# What does venom allergen 4 want from a minibinder?

The target is venom allergen 4 from the fire ant Solenopsis geminata. Its binding site is a largely helical surface that mixes hydrophobic and charged side chains, bordered by loops and a lysine-rich tail.

Target sequence: VDIKELKIMNRILEKCIRTVPKGENDPINPLKNVNVLYCAFSKRGIFTPKGVNTKQYINYCEKTIINPADIKQCKKLISKCIKKVYDRPGPIIERSKNLLSCVLKKGVLELTVYGKKK

Starting binder, 90 residues: SPKGNKKMNKKDLQNFLDVHTILTFAAISLKAALEQKGSKEDIEKLKEKYLEKKAKYDEVYEEFYNDPIFIKTQKKVGMYYIDFIDGYLN

In silico complex, binder last:
């Protein structure tokens, strides 16, 4: 994994966890909260007002995943979600959040160091 | 209230979850640096960051460690990464 990127993302995630409003129906795990993830990837510059930098988002798998086979799977699953939900018409913010929701549903978080249970 | 016997309200619970999550992130990055044999400088900086976040966690622990909500929640969110790093530092 990229230790420098983990340091940067930890700092961003801390800010997003503290600032994103949380309701009663929001997931207890903040990394499963789409609004927290949208905040984090926006601060990292991968999600922008002009849309998601899809190449940069797919390649982010290399930063947070140890196993090379899991990196390949992460990239494949993100690419599928881009085609399935992000490439559909609609407001950029909704498409971006639907992309994150799709990626979470496919289990990408569990491939990363942030989502491993052990 | 005596130490450890304070009762968690909803705001206290959310703060505990945030503090625990942030400490866990620091533990994950320090563990990754140790396993990848990172530079001594990188490991020392990550250790300092971990200890900073641990102090915030310890403040919550000292207030609530006997509260049933705290005990149940800590068990649910887990202590694997935190215990791993605490073992390394000791």
């Amino acid at each position: 994994v990229d230790i420098k990127e983990l340091k940067i993302m930890n700092r961003i995630l801390e800010k997003c966890i503290r600032t994103v409003p949380k309701g009663e129906n929001d997931p207890i795990n903040p990394l499963k909260n789409v609004n927290v993830l949208y905040c984090a990837f926006s601060k990292r510059g991968i999600f922008t007002p002009k849309g998601v930098n899809t190449k940069q988002y797919i390649n982010y798998c290399e930063k947070t995943i140890i196993n090379p086979a899991d990196i390949k799977q992460c990239k494949k699953l993100i690419s599928k979600c881009i085609k399935k939900v992000y490439d559909r018409p609609g407001p950029i913010i909704e498409r971006s959040k639907n992309l994150l929701s799709c990626v979470l549903k496919k289990g990408v978080l569990e491939l990363t160091v942030y989502g491993k249970k052990k | 209230s005596p130490k450890g016997n304070k009762k968690m309200n909803k705001k206290d619970l959310q703060n505990f979850l945030d503090v625990h999550t942030i400490l866990t992130f620091a533990a994950i990055s320090l563990k990754a640096a140790l396993e990848q044999k990172g530079s001594k400088e990188d490991i020392e900086k990550l250790k300092e960051k971990y200890l900073e976040k641990k102090a915030k966690y310890d403040e919550v622990y000292e207030e609530f460690y006997n509260d049933p909500i705290f005990i149940k929640t800590q068990k649910k969110v887990g202590m694997y990464y935190i215990d791993f790093i605490d073992g390394y530092l000791n």

The binder's first helix lies along the site, with support from its second. All structures and binding effects here are computed, not measured. Each mutant is compared with its parent, the best design so far.

## Leucine 17 to tyrosine, aspartate 42 to tyrosine

Does this pair give the target a stronger partner than the parent?

No, the prediction is an equivalent one, so the parent stays. In the first helix, Tyr17 keeps leucine's contact with target Ile28 and also reaches Asn29 and Pro30. Position 42, in the second helix, only grazes target Lys7 either way. The binder shifts and loses its salt bridge to target Glu24, which may offset the added packing.

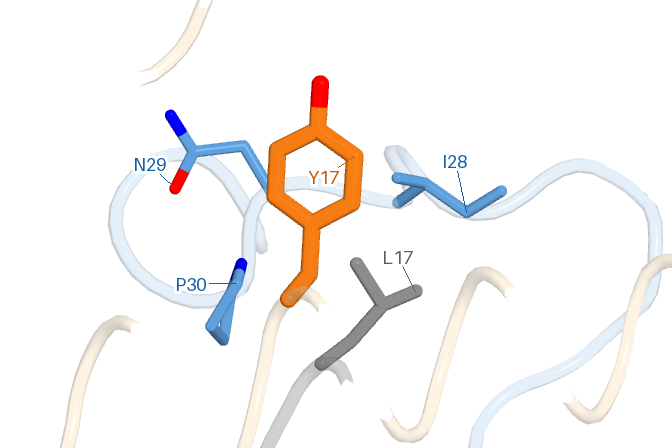
Leucine 17 to tyrosine, with the old side chain gray, the new one orange, and target Ile28, Asn29 and Pro30 blue. Dashes in these pictures mark polar contacts in a single prediction; the text follows the consensus of the predictions, so the two can differ.

## Glycine 38 to alanine, lysine 49 to tyrosine

Is this mutant affinity-enhancing, affinity-reducing or neutral?

It is predicted to be affinity-enhancing and becomes the parent. Neither old residue holds a steady contact. Now Ala38, in a loop, rests against target Ile3, while Tyr49, in the second helix, lies against target Asn10 and Arg11 and hydrogen-bonds to Glu14 and the Asn10 backbone. Salt bridges to target Lys4 and Lys22 also appear elsewhere. This comparison cannot credit either substitution alone.

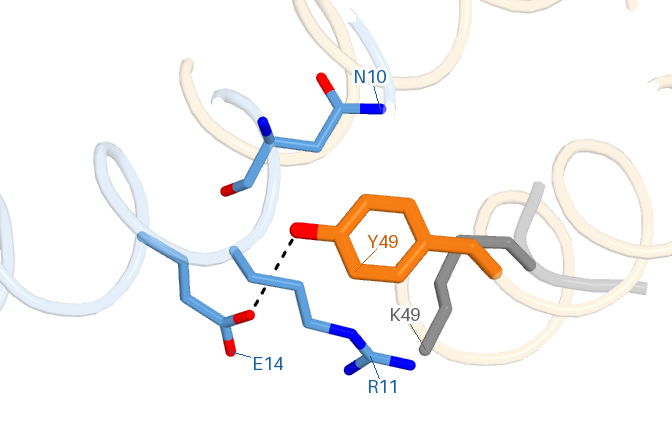
Lysine 49 to tyrosine, beside target Asn10, Arg11 and Glu14.

## Asparagine 15 to tryptophan, tyrosine 81 to glutamine

Do these substitutions help or hurt?

Neither, by prediction, and the parent stays. Trp15 gives up asparagine's hydrogen bond to target Arg18. In the fourth helix, Gln81 only brushes the target's tail, where tyrosine leans on Lys117. A new hydrogen bond from binder Lys31 to the target's Lys118 backbone may compensate.

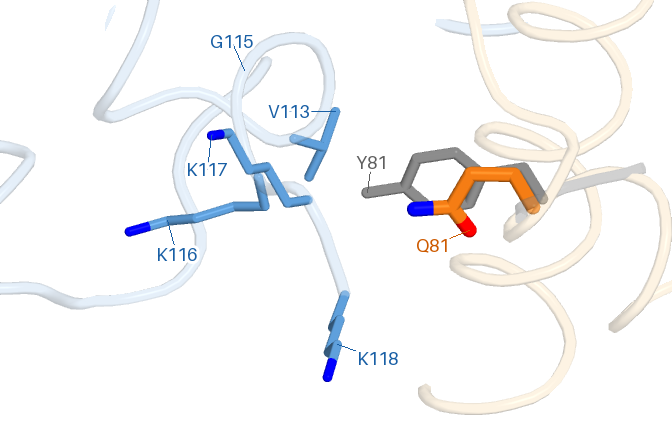
Tyrosine 81 to glutamine, beside target Lys116, Lys117 and Lys118.

## Glutamine 36 to tryptophan, lysine 53 to asparagine

What is this pair's impact on binding strength?

Predicted strength falls sharply, and the mutant is dropped. Trp36 touches target Val1, Ile3 and Ile66 but lacks glutamine's hydrogen bond to the Val1 backbone. Short, neutral Asn53 loses lysine's salt bridge to target Glu14. Extra bulk seems a poor trade for these polar links, though either substitution could be responsible.

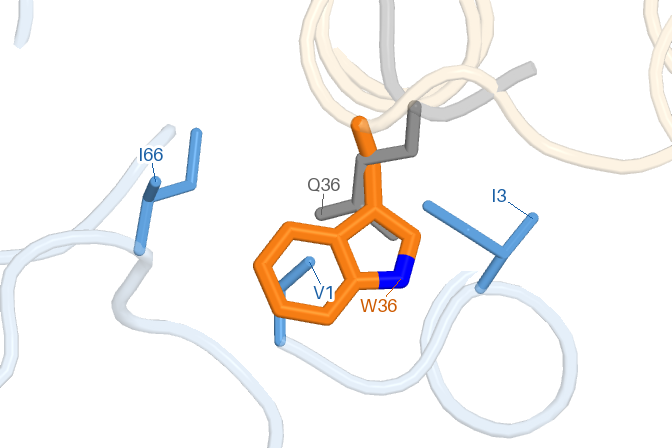
Glutamine 36 to tryptophan, beside target Val1, Ile3 and Ile66.

## Threonine 21 to isoleucine, isoleucine 28 to methionine, lysine 45 to tyrosine

Do these substitutions compromise binding relative to the parent?

Probably, in the prediction, so the parent stays. Binder Ile21 adds target Ile17 to threonine's contact with Pro30. Binder Met28 keeps target Tyr114 but loses Val113. Tyr45 lies against target Lys7, which lysine only grazes, and hydrogen-bonds to Arg11. These changes are mostly gains and do not explain the result.

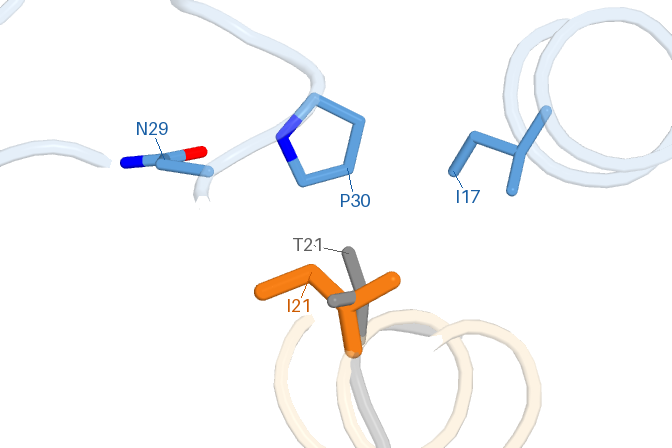
Threonine 21 to isoleucine, beside target Ile17, Asn29 and Pro30.

## Aspartate 18 to asparagine, aspartate 42 to glutamate

Does the target get a stronger partner from this pair?

No, a far weaker one is predicted, and the parent stays. Asn18 still touches target Ile17 but has no charge to pair with Lys22. Glu42 keeps its charge and its contact with target Ile3, yet the longer side chain loses the bridges to Lys4 and Lys7. The combined loss of charge pairing plausibly explains the drop.

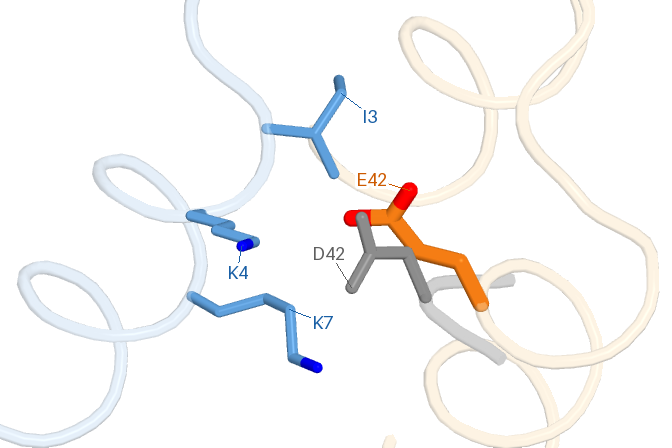
Aspartate 42 to glutamate, beside target Ile3, Lys4 and Lys7.

## Phenylalanine 25 to methionine

Does methionine here enhance affinity, reduce it or leave it alone?

It slightly enhances predicted affinity and is carried forward. From the middle of the first helix, Met25 meets the same hydrophobic patch as phenylalanine: target Leu13, Ile17, Leu31 and Tyr114. Its flexible chain may let the helix settle better, since binder Gln14, Leu17 and Thr21 all gain contacts.

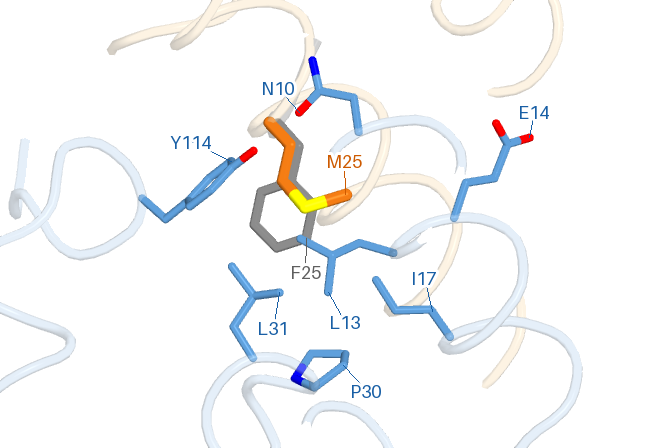
Phenylalanine 25 to methionine, among target Leu13, Ile17, Leu31 and Tyr114.

## Aspartate 18 to glutamine, methionine 25 to isoleucine, glutamine 36 to asparagine

Does this combination help or hurt?

Modelled binding is about level, so the parent stays. Gln18 loses the bridge to target Lys22, and the shorter Asn36 touches target Val1 without hydrogen-bonding to it. Ile25 keeps target Leu13 and Leu31 but exchanges Ile17 and Tyr114 for Asn10. Neither lost polar link appears indispensable, perhaps because new contacts form elsewhere.

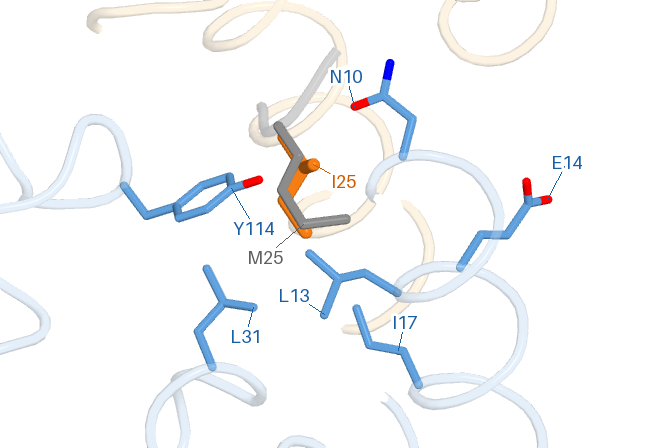
Methionine 25 to isoleucine, among target Asn10, Leu13, Ile17, Leu31 and Tyr114.

## Tyrosine 65 to lysine, tyrosine 80 to aspartate, tyrosine 81 to proline

How do these substitutions affect binding strength?

Computed strength decreases, and none is kept. Loop position 65 has no steady contact either way. Asp80 and Pro81 lose the tyrosines' packing against target Lys118, and the hydrogen bond from position 81 to the target's Lys116 backbone goes too. Proline may also disturb the fourth helix.

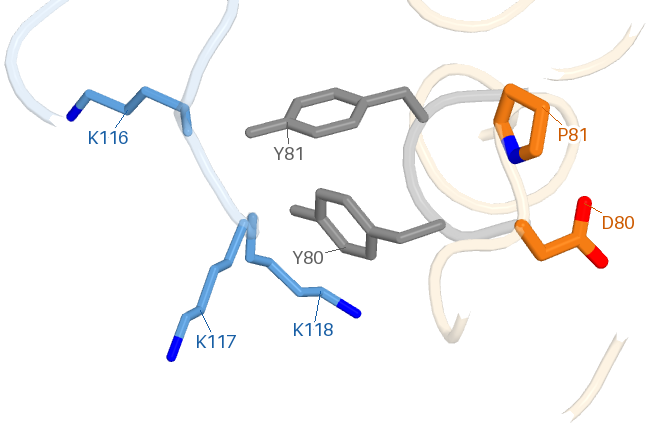
Tyrosine 81 to proline and tyrosine 80 to aspartate, beside target Lys116, Lys117 and Lys118.

## Tyrosine 49 to lysine

Does returning to lysine compromise binding?

No, it is predicted to match the parent, which keeps Tyr49. Lysine loses all of tyrosine's contacts with target Asn10, Arg11 and Glu14, while binder Met25 picks up target Asn10. Tested alone in this parent, the well-connected tyrosine appears dispensable.

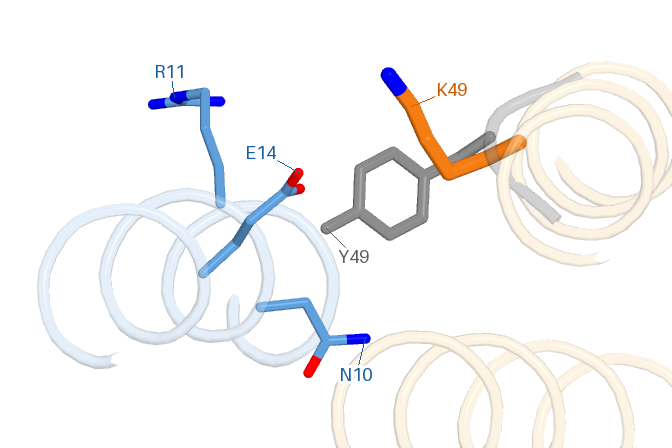
Tyrosine 49 to lysine, beside target Asn10, Arg11 and Glu14.

## Leucine 17 to valine, alanine 32 to valine, phenylalanine 84 to alanine

Is this mutant a stronger partner for the target than its parent?

Yes, slightly stronger by prediction, and it becomes the parent. The smaller Val17 still touches target Ile28, which binder Leu13 and Gln14 now engage too. Val32 reaches target Val1, which alanine only skims. Position 84 makes no steady contact in either form. A closer fit along the first helix may explain the gain, but no substitution is isolated.

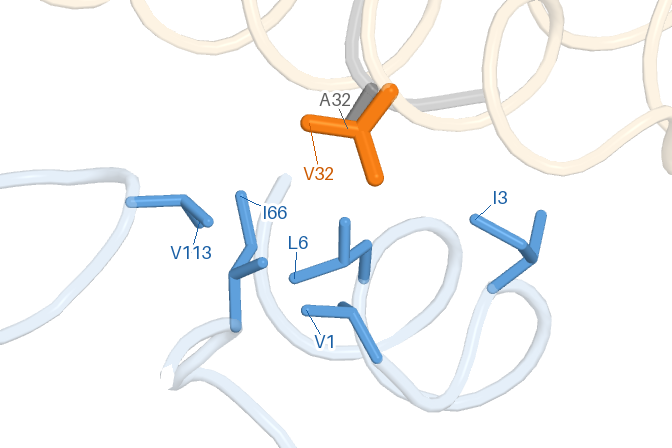
Alanine 32 to valine, beside target Val1, Ile3 and Leu6.

## Valine 17 to leucine, aspartate 18 to lysine

Would you class this pair as affinity-enhancing, affinity-reducing or neutral?

It is modelled as affinity-reducing, so the parent stays. Binder Leu17 retains target Ile28, but binder Leu13 and Gln14 lose their hold on it. Lys18 still touches target Ile17 but loses the bridge to Lys22. A positive charge may be unwelcome near that lysine, although the leucine could share the blame.

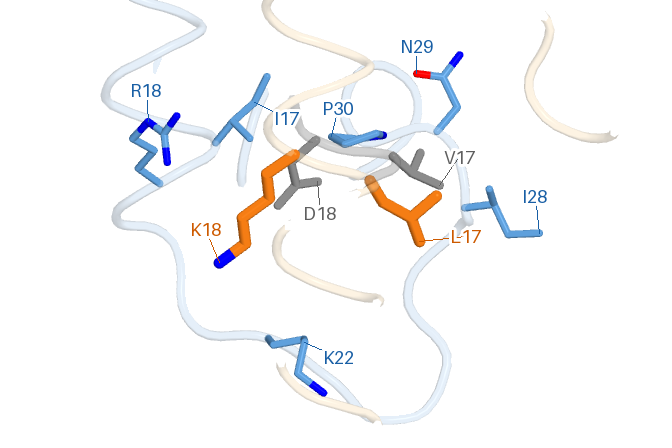
Aspartate 18 to lysine and valine 17 to leucine, beside target Ile17, Arg18, Lys22 and Ile28.

## Isoleucine 22 to valine, tyrosine 49 to alanine

Does trimming these side chains help or hurt?

It is expected to do neither, and the parent stays. Val22 keeps target Glu14 but no longer reaches Ile17. Ala49 sheds all of tyrosine's contacts, while binder Met25 again picks up target Asn10. This supports reading position 49 as tolerant.

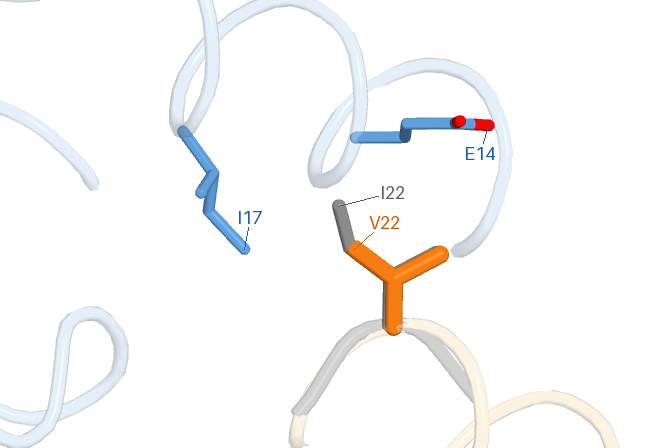
Isoleucine 22 to valine, beside target Glu14 and Ile17.

## Aspartate 42 to glutamate, tyrosine 81 to glutamate

What do these glutamates do to binding strength?

Predicted strength decreases, and neither is kept. Glu42 loses aspartate's packing against target Ile3 and its bridges to Lys4 and Lys7. Glu81 loses tyrosine's contact with target Lys116 and finds no steady partner. Either loss may matter, and both suggest that opposite charges also need suitable geometry to pair.

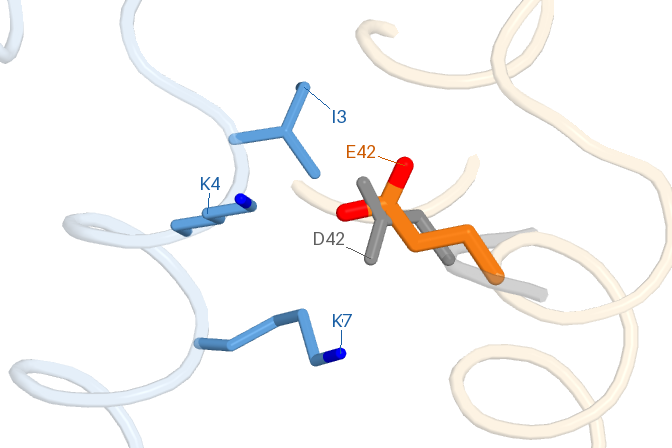
Aspartate 42 to glutamate, near target Ile3, Lys4 and Lys7.

## Aspartate 18 to glutamine, methionine 25 to isoleucine, tyrosine 80 to aspartate

Is binding compromised in this mutant?

No, computed binding matches that of the parent, which stays. Gln18 again gives up the bridge to target Lys22, and Asp80 loses target Lys118. Ile25 preserves methionine's contacts with target Leu13, Leu31 and Tyr114 and adds Asn10, suggesting that a branched hydrophobic residue also suits this patch.

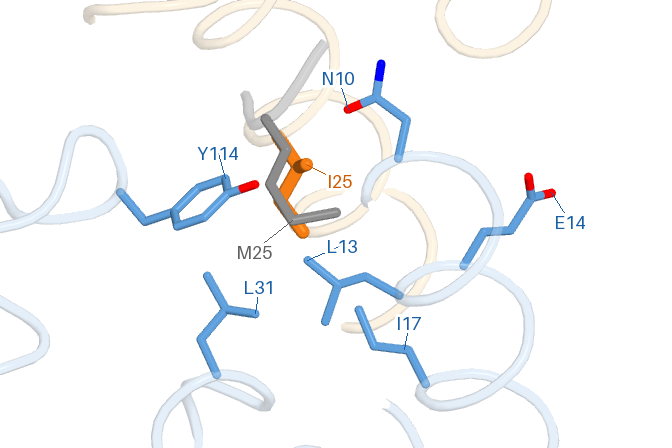
Methionine 25 to isoleucine, among target Asn10, Leu13, Leu31 and Tyr114.

## Methionine 25 to valine, aspartate 42 to glutamate, tyrosine 80 to aspartate

Could these substitutions give the target a stronger partner?

No, an equivalent one is predicted, so the parent stays. Val25 holds target Leu13, Leu31 and Tyr114 and adds Asn10. Glu42 again loses its salt bridges, and Asp80 leaves target Lys118, merely brushing Lys116. Glutamate at 42 is therefore not always accompanied by a drop, and new packing along the first helix may compensate here.

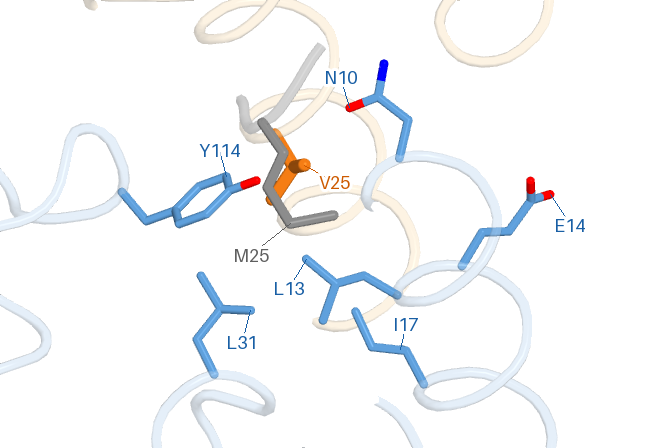
Methionine 25 to valine, among target Asn10, Leu13, Leu31 and Tyr114.

## Methionine 25 to tryptophan

Is tryptophan here affinity-enhancing, affinity-reducing or neutral?

It is predicted to be strongly affinity-reducing, and methionine stays. Trp25 keeps target Leu13, Leu31 and Tyr114 and adds Ile17, but binder Ala38 and Asp42 lose target Ile3. The large, rigid ring may alter how the binder sits. Contacts alone do not explain the size of the drop, since similar losses are tolerated in other mutants.

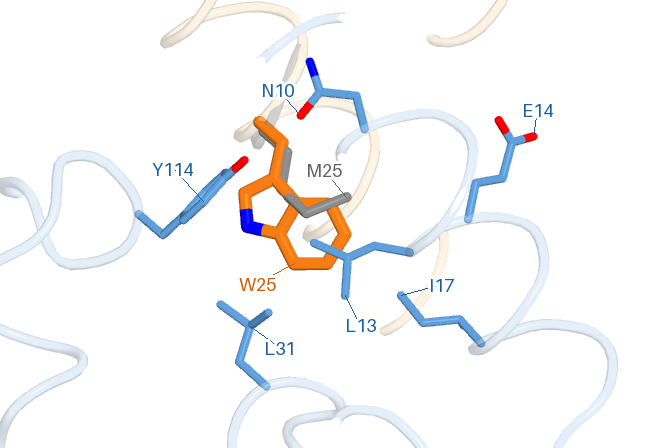
Methionine 25 to tryptophan, among target Leu13, Ile17, Leu31 and Tyr114.

## Which design do the predictions favor?

The best design carries leucine 17 to valine, phenylalanine 25 to methionine, alanine 32 to valine, glycine 38 to alanine, lysine 49 to tyrosine and phenylalanine 84 to alanine. It ranks far above the start in predicted binding, with a confidently modelled interface.

Its sequence: SPKGNKKMNKKDLQNFVDVHTILTMAAISLKVALEQKASKEDIEKLKEYYLEKKAKYDEVYEEFYNDPIFIKTQKKVGMYYIDAIDGYLN

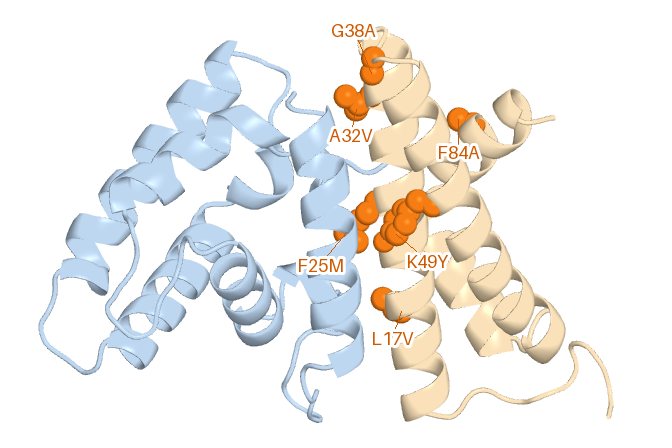
The whole final complex, with the target pale blue, the binder pale orange and side chains that differ from the start as orange spheres.

The predictions favor a first helix that presents moderately sized hydrophobic side chains. Binder position 25 faces target Leu13, Leu31 and Tyr114, where methionine slightly outdoes phenylalanine, and isoleucine and valine are tolerated in combinations. Valines at 17 and 32, favored as part of a group, meet target Ile28 and Val1, while the loop's Ala38 covers target Ile3.

Around this core, the favored design pairs Asp18 with target Lys22, Asp42 with target Lys4 and Lys7, and Lys53 with target Glu14, while Gln36 hydrogen-bonds to the target's Val1 backbone. Binder position 18 also accepts glutamine, and positions 49 and 80 appear forgiving.

The predictions argue most clearly against tryptophan at binder position 25. Evidence from combined substitutions also counsels against asparagine or lysine at 18, tryptophan at 36 together with asparagine at 53, proline or glutamate at 81 and, less consistently, glutamate at 42.